A tyrosine sits on a surface helix of profilin, beside an aspartate and one turn from a glycine. This actin-binding protein, here from a gastropod, is the target of an 83-residue helical minibinder. Every structure and binding effect below is computed, not measured.

Target sequence: MSWNTYTDRLVESKVELCAIHGKNGAPWAQVPGFSCTPDEVLTVANAVSRNDNGIYGTGALMGGKRWTVIRLEPDAALLVLKGKDPDNMKCTMVIALSTQAVIIGSNKDENVQGSAVRTAVEGLRDYLKQCGY

Starting binder: SEELREALREGEPEARFEFALDFASSVVNGEGTLSSYVSEVESVGAENKEILRFFYNLMRRYVERDGKPEDEEALERLRRLAQ

In silico complex, binder last:
């Protein structure tokens, strides 16, 4: 079983841009054409784990694109973002923390609802957490 | 439906969660109703509480945020199955 099995499952759920990183920022899996740097991942993971509302003001870089924070939900270990650049401004990104991992997902197709992205990312996070990750 | 029975009763743990994730995704993407998927789970007589709780927790969060009024009854049926 490779970590690519899990990003493939997110793609099957219409989350066509996705990655899984360790909480140290290192990538475990990513789909072709979408990659986040360790610094990008650490920034958002720390904001979620520390409940740092400063991220609302700064936004985040993810995959080299700008995103604005819609919602930080620390009890759910979850961050919801909306794209801020011309090529992502109709996309929703959801970032969820498991025990060891940061699960990142976004729609590519603007017709995919943010709620669908969120449910898929949360589901994978919950499953990985049950598996000890 | 026959594949569902097999996965929920005799499948490997990963296969069971894969079906629960697929059901959840289908509900949220509008490809089926929560009521219809809960009815399938009821008809199979699934007793694996881990899978039922996993599916319930995903659907509860979705229904609380974005659910339709008709989803509330289906969610309650699923809650009872998962207890």

That tyrosine is profilin's Tyr127, and the binder meets it with Phe17 on helix 1 and Phe54 on helix 3. Each candidate makes substitutions in the incumbent, the best binder so far.

Is Glu31→Phe/Arg65→Pro a gain, a loss or neutral for predicted binding?

Result: A large loss. In the starting binder, loop residue Glu31 grazes profilin's Lys14, and Arg65 lies against profilin's Arg118 despite their like charges. The candidate has no reliable placement. Proline may disrupt helix 3, though either substitution could be responsible.

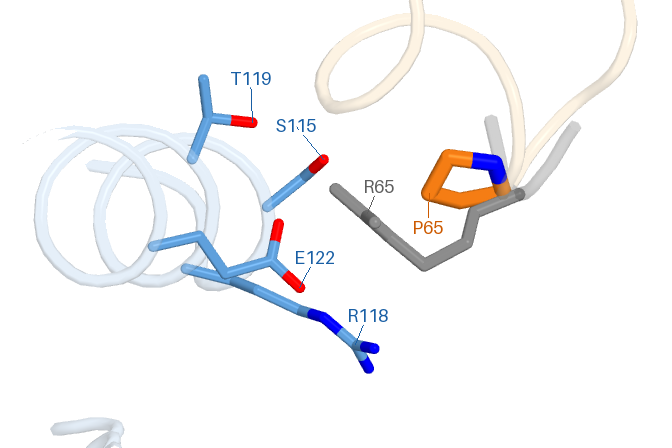
Arg65→Pro, overlaid on the earlier pose, with the old side chain gray, the new one orange, and target Ser115, Arg118, Thr119 and Glu122 blue. Throughout, dashed lines are the polar contacts of just the one model drawn; the discussion ignores those that don't recur across predictions.

Is Leu58→Phe enhancing, neutral or detrimental for computed affinity?

Result: Strongly detrimental. Leu58, on binder helix 3, rests on target Glu122 and Gly123, and with phenylalanine no convincing complex emerges. Glycine lets a neighbouring helix come very close, so there may be no room for a rigid ring.

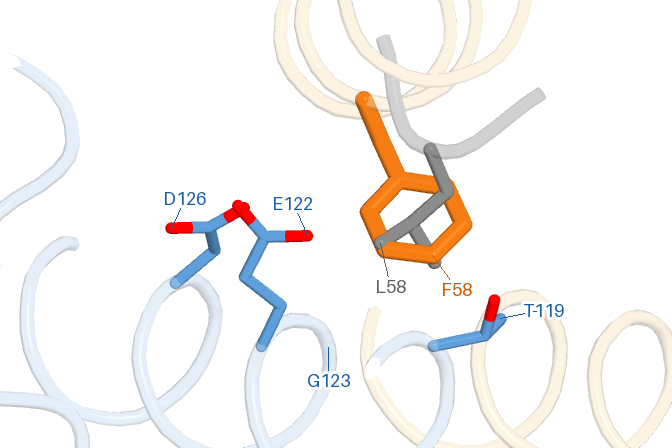
Leu58→Phe with target Thr119, Glu122, Gly123 and Asp126.

In the model, does Glu18→Phe tighten or loosen the complex?

Result: It tightens the complex, and the candidate becomes the incumbent. Glu18, on binder helix 1, forms a salt bridge with target Arg9. Phenylalanine gives that up but lies against target Thr5, Tyr6 and Arg9, while binder Glu14 gains hydrogen bonds to target Tyr6 and Tyr127. Covering this patch with a ring seems worth more than the ion pair.

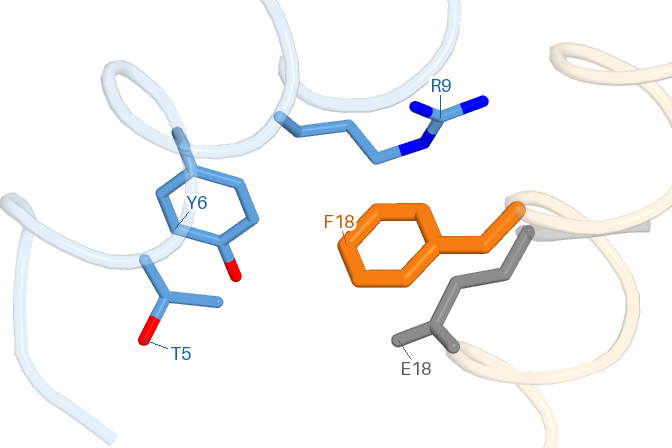
Glu18→Phe with target Thr5, Tyr6 and Arg9.

Would Ala20→Ser/Asp66→Glu be expected to outcompete the incumbent?

Result: No, it is predicted to lose. Position 20, on binder helix 1, makes no lasting target contact, and either acid at 66, on helix 3, hydrogen-bonds to target Ser115. The contacts leave the loss unexplained.

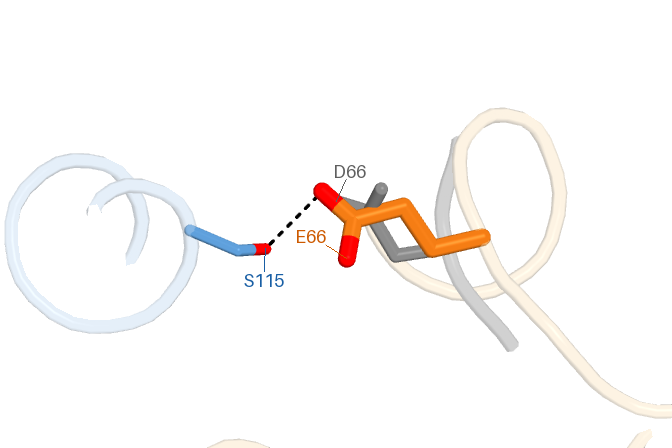
Asp66→Glu with target Ser115.

Does Pro13→Ile/Gly45→Ala/Asp66→Glu count as a gain, a loss or neutral for modelled binding?

Result: A gain, and all three substitutions carry forward. Binder positions 13 and 45 have no steady contact with profilin, and Glu66 keeps the bond to target Ser115, so the contacts offer no reason. Replacing proline in helix 1 and glycine in helix 2 may steady the fold, but neither change is tested alone.

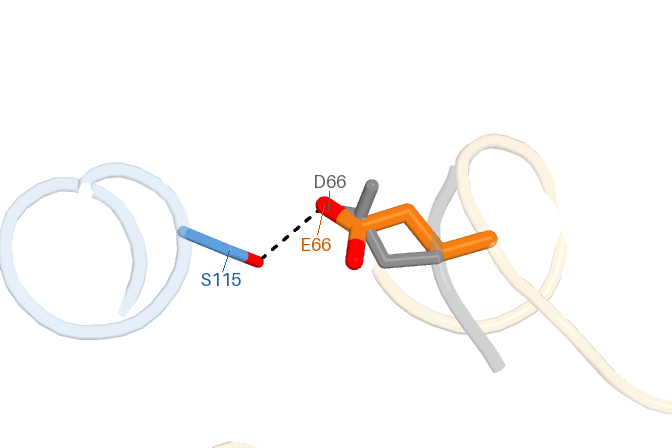
Asp66→Glu beside target Ser115.

How should the predicted effect of Phe54→Val/Arg61→Tyr be classed: enhancing, neutral or detrimental?

Result: Severely detrimental. On binder helix 3, Phe54 covers target Gly123, Asp126 and Tyr127, whereas valine reaches only Asp126. Binder Arg61 forms salt bridges with target Glu122 and Asp126; tyrosine instead hydrogen-bonds to target Arg118, and the binder shifts. Lost packing and lost charge pairing probably both contribute.

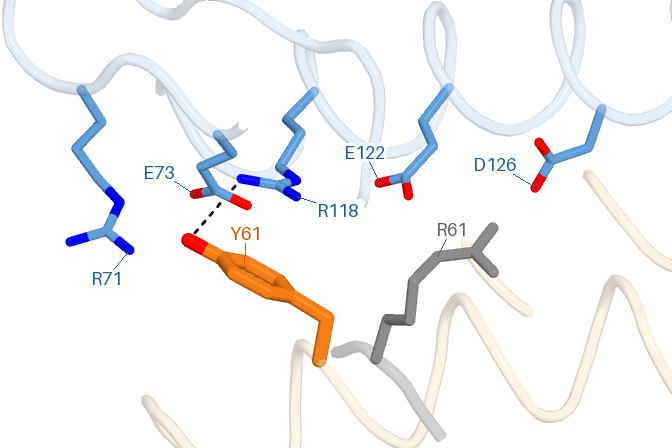
Arg61→Tyr with target Arg71, Glu73, Arg118, Glu122 and Asp126.

Does Arg65→Asp tighten or loosen the computed complex?

Result: It loosens it greatly. In the incumbent, Arg65 both leans on target Arg118 and forms a salt bridge with target Glu122. With aspartate, the binder has no dependable position. An acid might seem a natural partner for Arg118, but this one is short and may be repelled by Glu122.

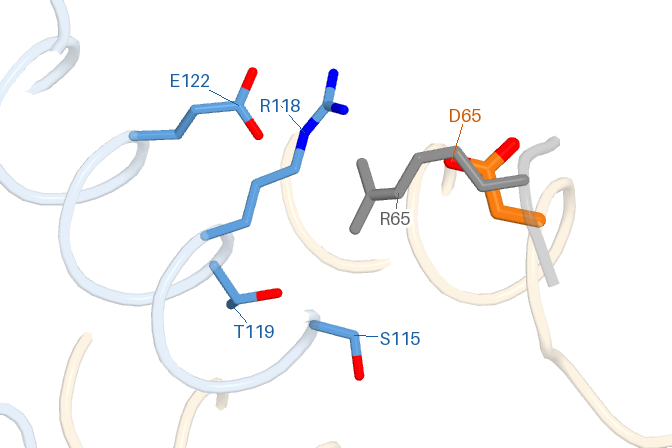
Arg65→Asp with target Ser115, Arg118, Thr119 and Glu122.

Would Glu66→Ile be predicted to beat the incumbent for profilin?

Result: No, it would plausibly lose by a wide margin. Isoleucine still touches target Ser115, but its side chain cannot hydrogen-bond. The binder moves: its Ile13 and Arg16 reach target Cys131 and Gln130, while target Tyr6 loses its bond to binder Glu14 and trades binder Phe18 for Phe17. A polar contact at 66 may help hold the alignment.

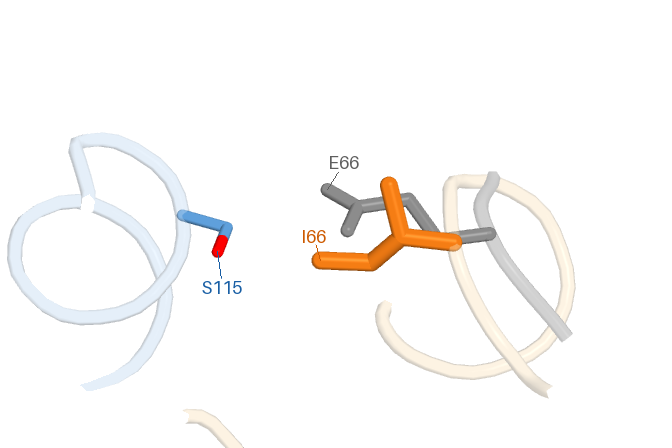
Glu66→Ile with target Ser115.

For computed binding, is Glu66→Asp/Lys68→Arg a gain, a loss or neutral?

Result: About neutral, so the incumbent stays. The shorter Asp66 only brushes target Ser115, and binder loop position 68 makes no steady contact either way. Binder Phe18 adds a backbone hydrogen bond with target Arg9. Either acid appears acceptable at 66.

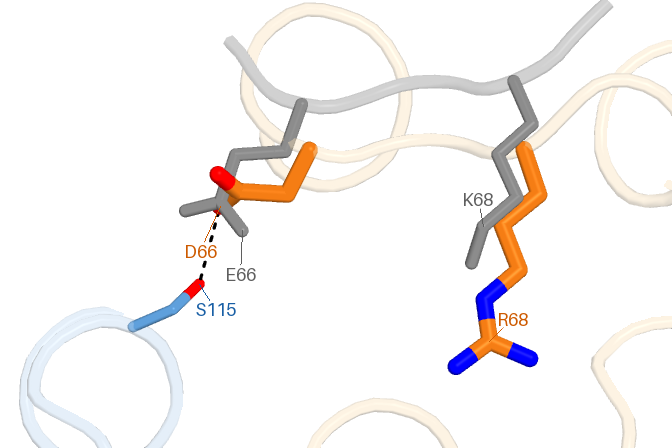
Glu66→Asp/Lys68→Arg with target Ser115.

Does Phe18→Trp enhance, preserve or harm predicted affinity?

Result: It harms it badly. Tryptophan keeps the contacts with target Tyr6, Arg9 and Tyr127 and adds Leu124. However, binder Glu14 loses its hydrogen bonds to the tyrosines, and binder Leu21 leaves target Gly123. The larger ring apparently gains its contact at its neighbours' expense.

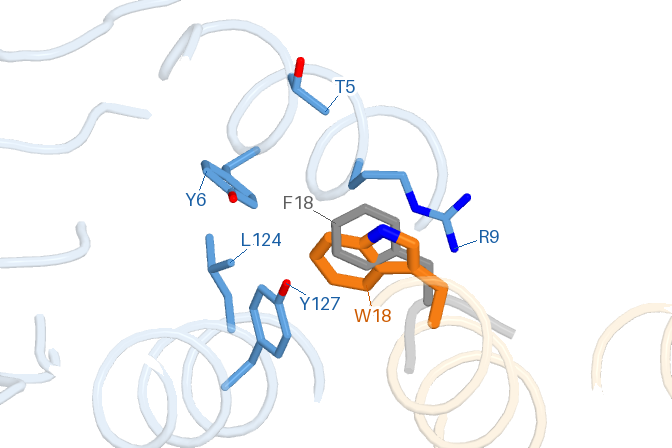
Phe18→Trp with target Thr5, Tyr6, Arg9, Leu124 and Tyr127.

Is the modelled complex tighter or looser with Glu14→Ser/Phe17→Leu/Glu50→Gln?

Result: Much looser. Serine loses Glu14's contacts with target Met1, Tyr6 and Tyr127, hydrogen bonds included. Binder Phe17 lies on target Tyr127 and Gln130, whereas leucine meets Tyr6, Leu124 and Tyr127 in a shifted pose. Position 50, on binder helix 3, loses a faint touch on target Gln130. The missing hydrogen bonds are a plausible cause, though not an isolated one.

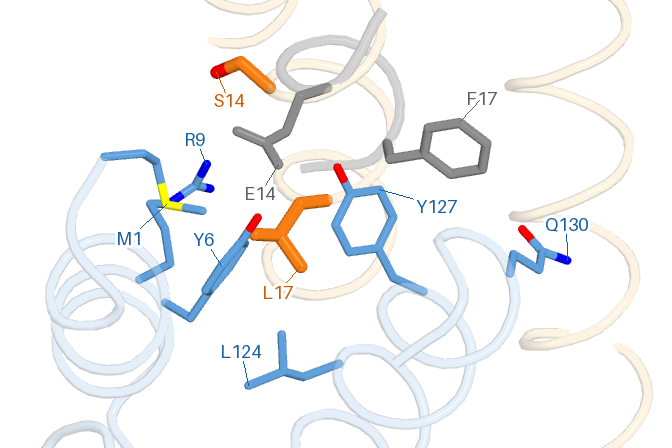
Glu14→Ser/Phe17→Leu with target Met1, Tyr6, Leu124, Tyr127 and Gln130.

Should Leu21→Ala/Glu50→Gly/Tyr62→Phe be expected to outcompete the incumbent?

Result: No, it is predicted to fall far behind, with no clear binding mode. In the incumbent, Leu21 on helix 1 sits against target Gly123, while Glu50 and Tyr62 on helix 3 skim target Gln130 and Ser115, respectively. Alanine may leave a gap and glycine may weaken the helix, but the effects cannot be separated.

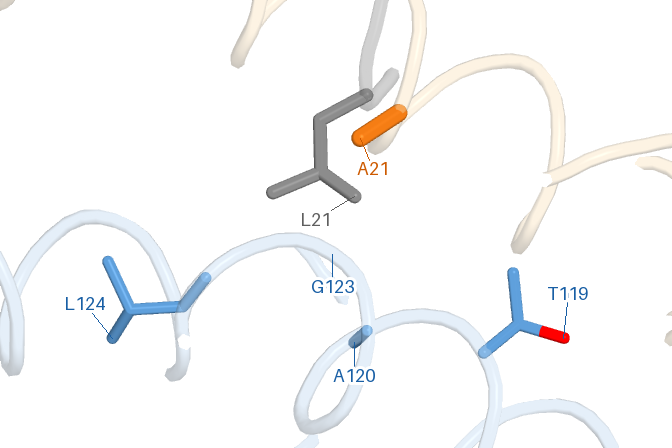
Leu21→Ala with target Thr119, Ala120, Gly123 and Leu124.

Which label suits Ser25→Leu/Ala46→Gly for predicted binding: gain, loss or neutral?

Result: Gain, making this the new incumbent. Ser25, on binder helix 1, hardly reaches target Ser13, Thr119 and Ala120; leucine settles onto Ala116, Thr119 and Ala120. Binder Leu21 moves from target Gly123 to Thr119, Phe18 adds target Leu124, and Arg65 loses its salt bridge. Leucine plausibly suits this methyl-rich patch, although Gly46, in a binder loop without steady target contact, could also contribute.

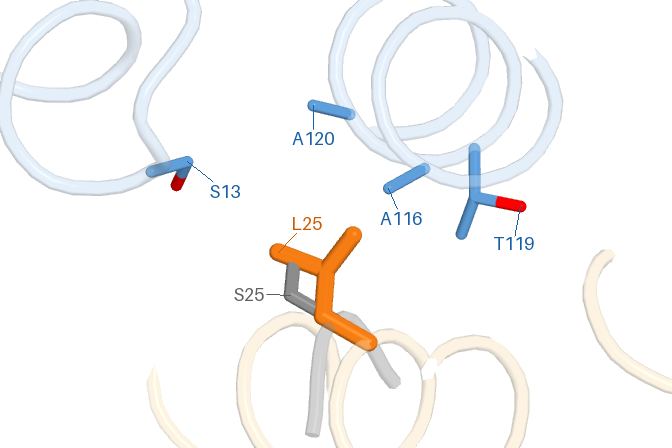
Ser25→Leu with target Ser13, Ala116, Thr119 and Ala120.

Is Leu25→Pro/Val28→Asp/Leu58→Gln enhancing, neutral or detrimental for modelled affinity?

Result: Highly detrimental, leaving no trustworthy pose. Binder Leu25 and Val28, on helix 1, together cover target Ser115, Ala116, Thr119 and Ala120, while Leu58 covers target Glu122 and Gly123. A helix breaker, a charge and a polar amide replace these nonpolar side chains, and any of them could do the damage.

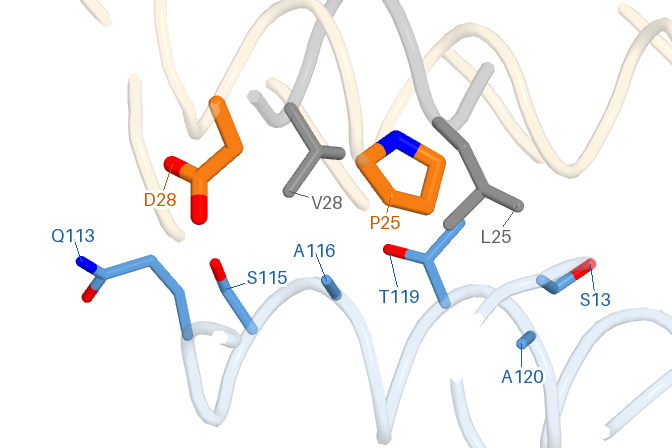
Leu25→Pro/Val28→Asp with target Ser115, Ala116, Thr119 and Ala120.

In the model, does Leu25→Arg/Leu58→Gln/Glu72→Arg tighten or loosen the complex?

Result: It loosens it sharply, and the binder's placement becomes uncertain. Both binder leucines again give way, while Glu72, on helix 4, has no steady target contact to lose. Arginine probably fits poorly over target Ala116 and Ala120, but Gln58, shared with the previous candidate, could account for both losses.

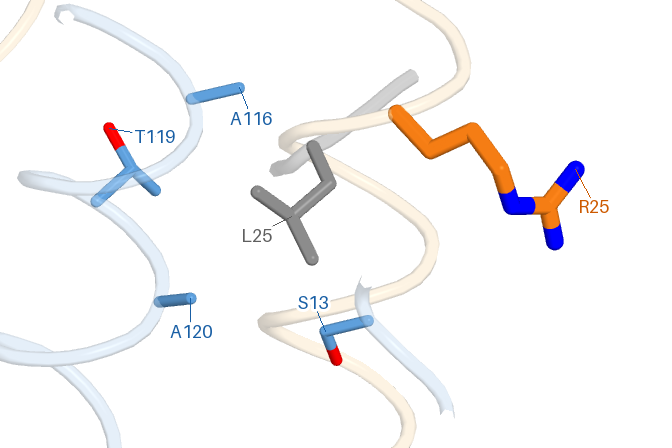
Leu25→Arg, overlaid on the earlier pose, with target Ser13, Ala116, Thr119 and Ala120.

Would Arg61→Leu be expected to win profilin from the incumbent?

Result: No, it is predicted to lose heavily. Binder Arg61 pairs with target Glu122 and Asp126, despite target Arg125 nearby, and with leucine no credible docking remains. This single substitution suggests that the acidic pair needs a positive partner.

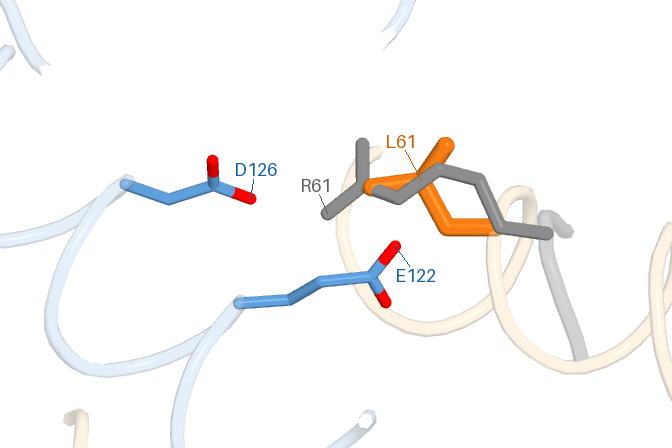
Arg61→Leu, overlaid on the earlier pose, with target Glu122 and Asp126.

Is Ala24→His a gain, a loss or neutral for computed binding?

Result: A large loss. Ala24, on binder helix 1, only just meets target Thr119, yet histidine leaves the complex poorly defined. A light contact can mark a tight space, and the ring probably crowds this one.

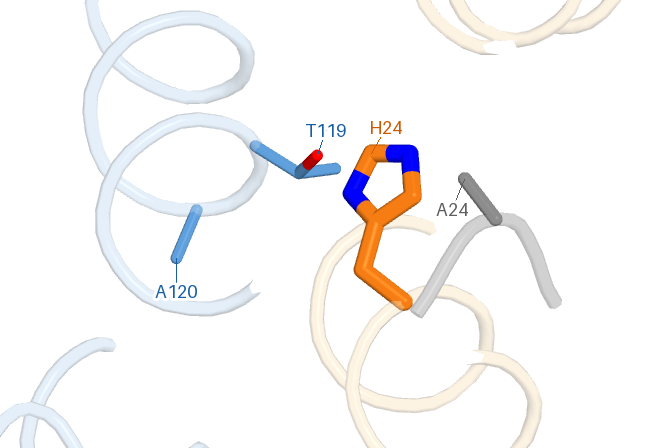
Ala24→His with target Thr119 and Ala120.

The best design overall carries Pro13→Ile/Glu18→Phe/Ser25→Leu/Gly45→Ala/Ala46→Gly/Asp66→Glu. It is predicted to bind far better than the start, with a confidently modelled interface.

Final binder: SEELREALREGEIEARFFFALDFALSVVNGEGTLSSYVSEVESVAGENKEILRFFYNLMRRYVEREGKPEDEEALERLRRLAQ

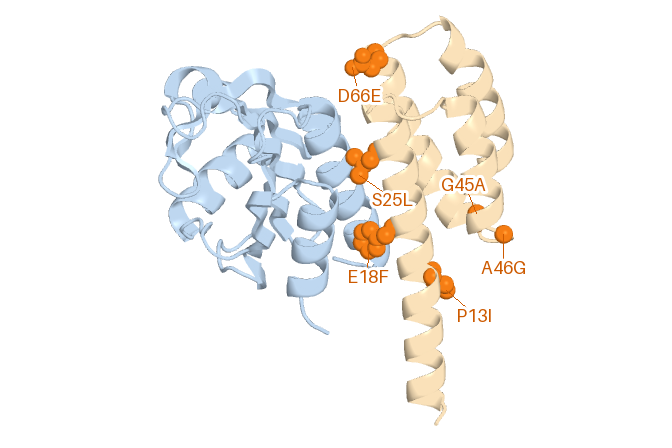
The final complex, with profilin pale blue, the binder pale orange, and side chains that differ from the start as orange spheres.

For this profilin, the predictions favor closely fitted nonpolar side chains flanked by polar anchors. On binder helix 1, that means phenylalanine at 18 against target Tyr6, Arg9, Leu124 and Tyr127, and Phe17 against target Tyr127 and Gln130. Binder Leu21, Leu25 and Val28 cover the small residues around target Thr119. Alongside them, binder Glu14 hydrogen-bonds to target Tyr6 and Tyr127, and binder Asp22 pairs with target Arg9.

On binder helix 3, they favor Phe54 and Leu58 over target Gly123, arginine at 61 for target Glu122 and Asp126, and arginine at 65 along target Arg118. Either acid seems to serve at binder position 66, although its bond to target Ser115 is not among the final design's main contacts.

The predictions argue against extra bulk at binder positions 24 and 58, tryptophan at 18, leucine at 61, aspartate at 65 and isoleucine at 66. Less directly, since those substitutions come in groups, they also disfavor proline within the contacting helices and polar or charged side chains at 25, 28 and 58.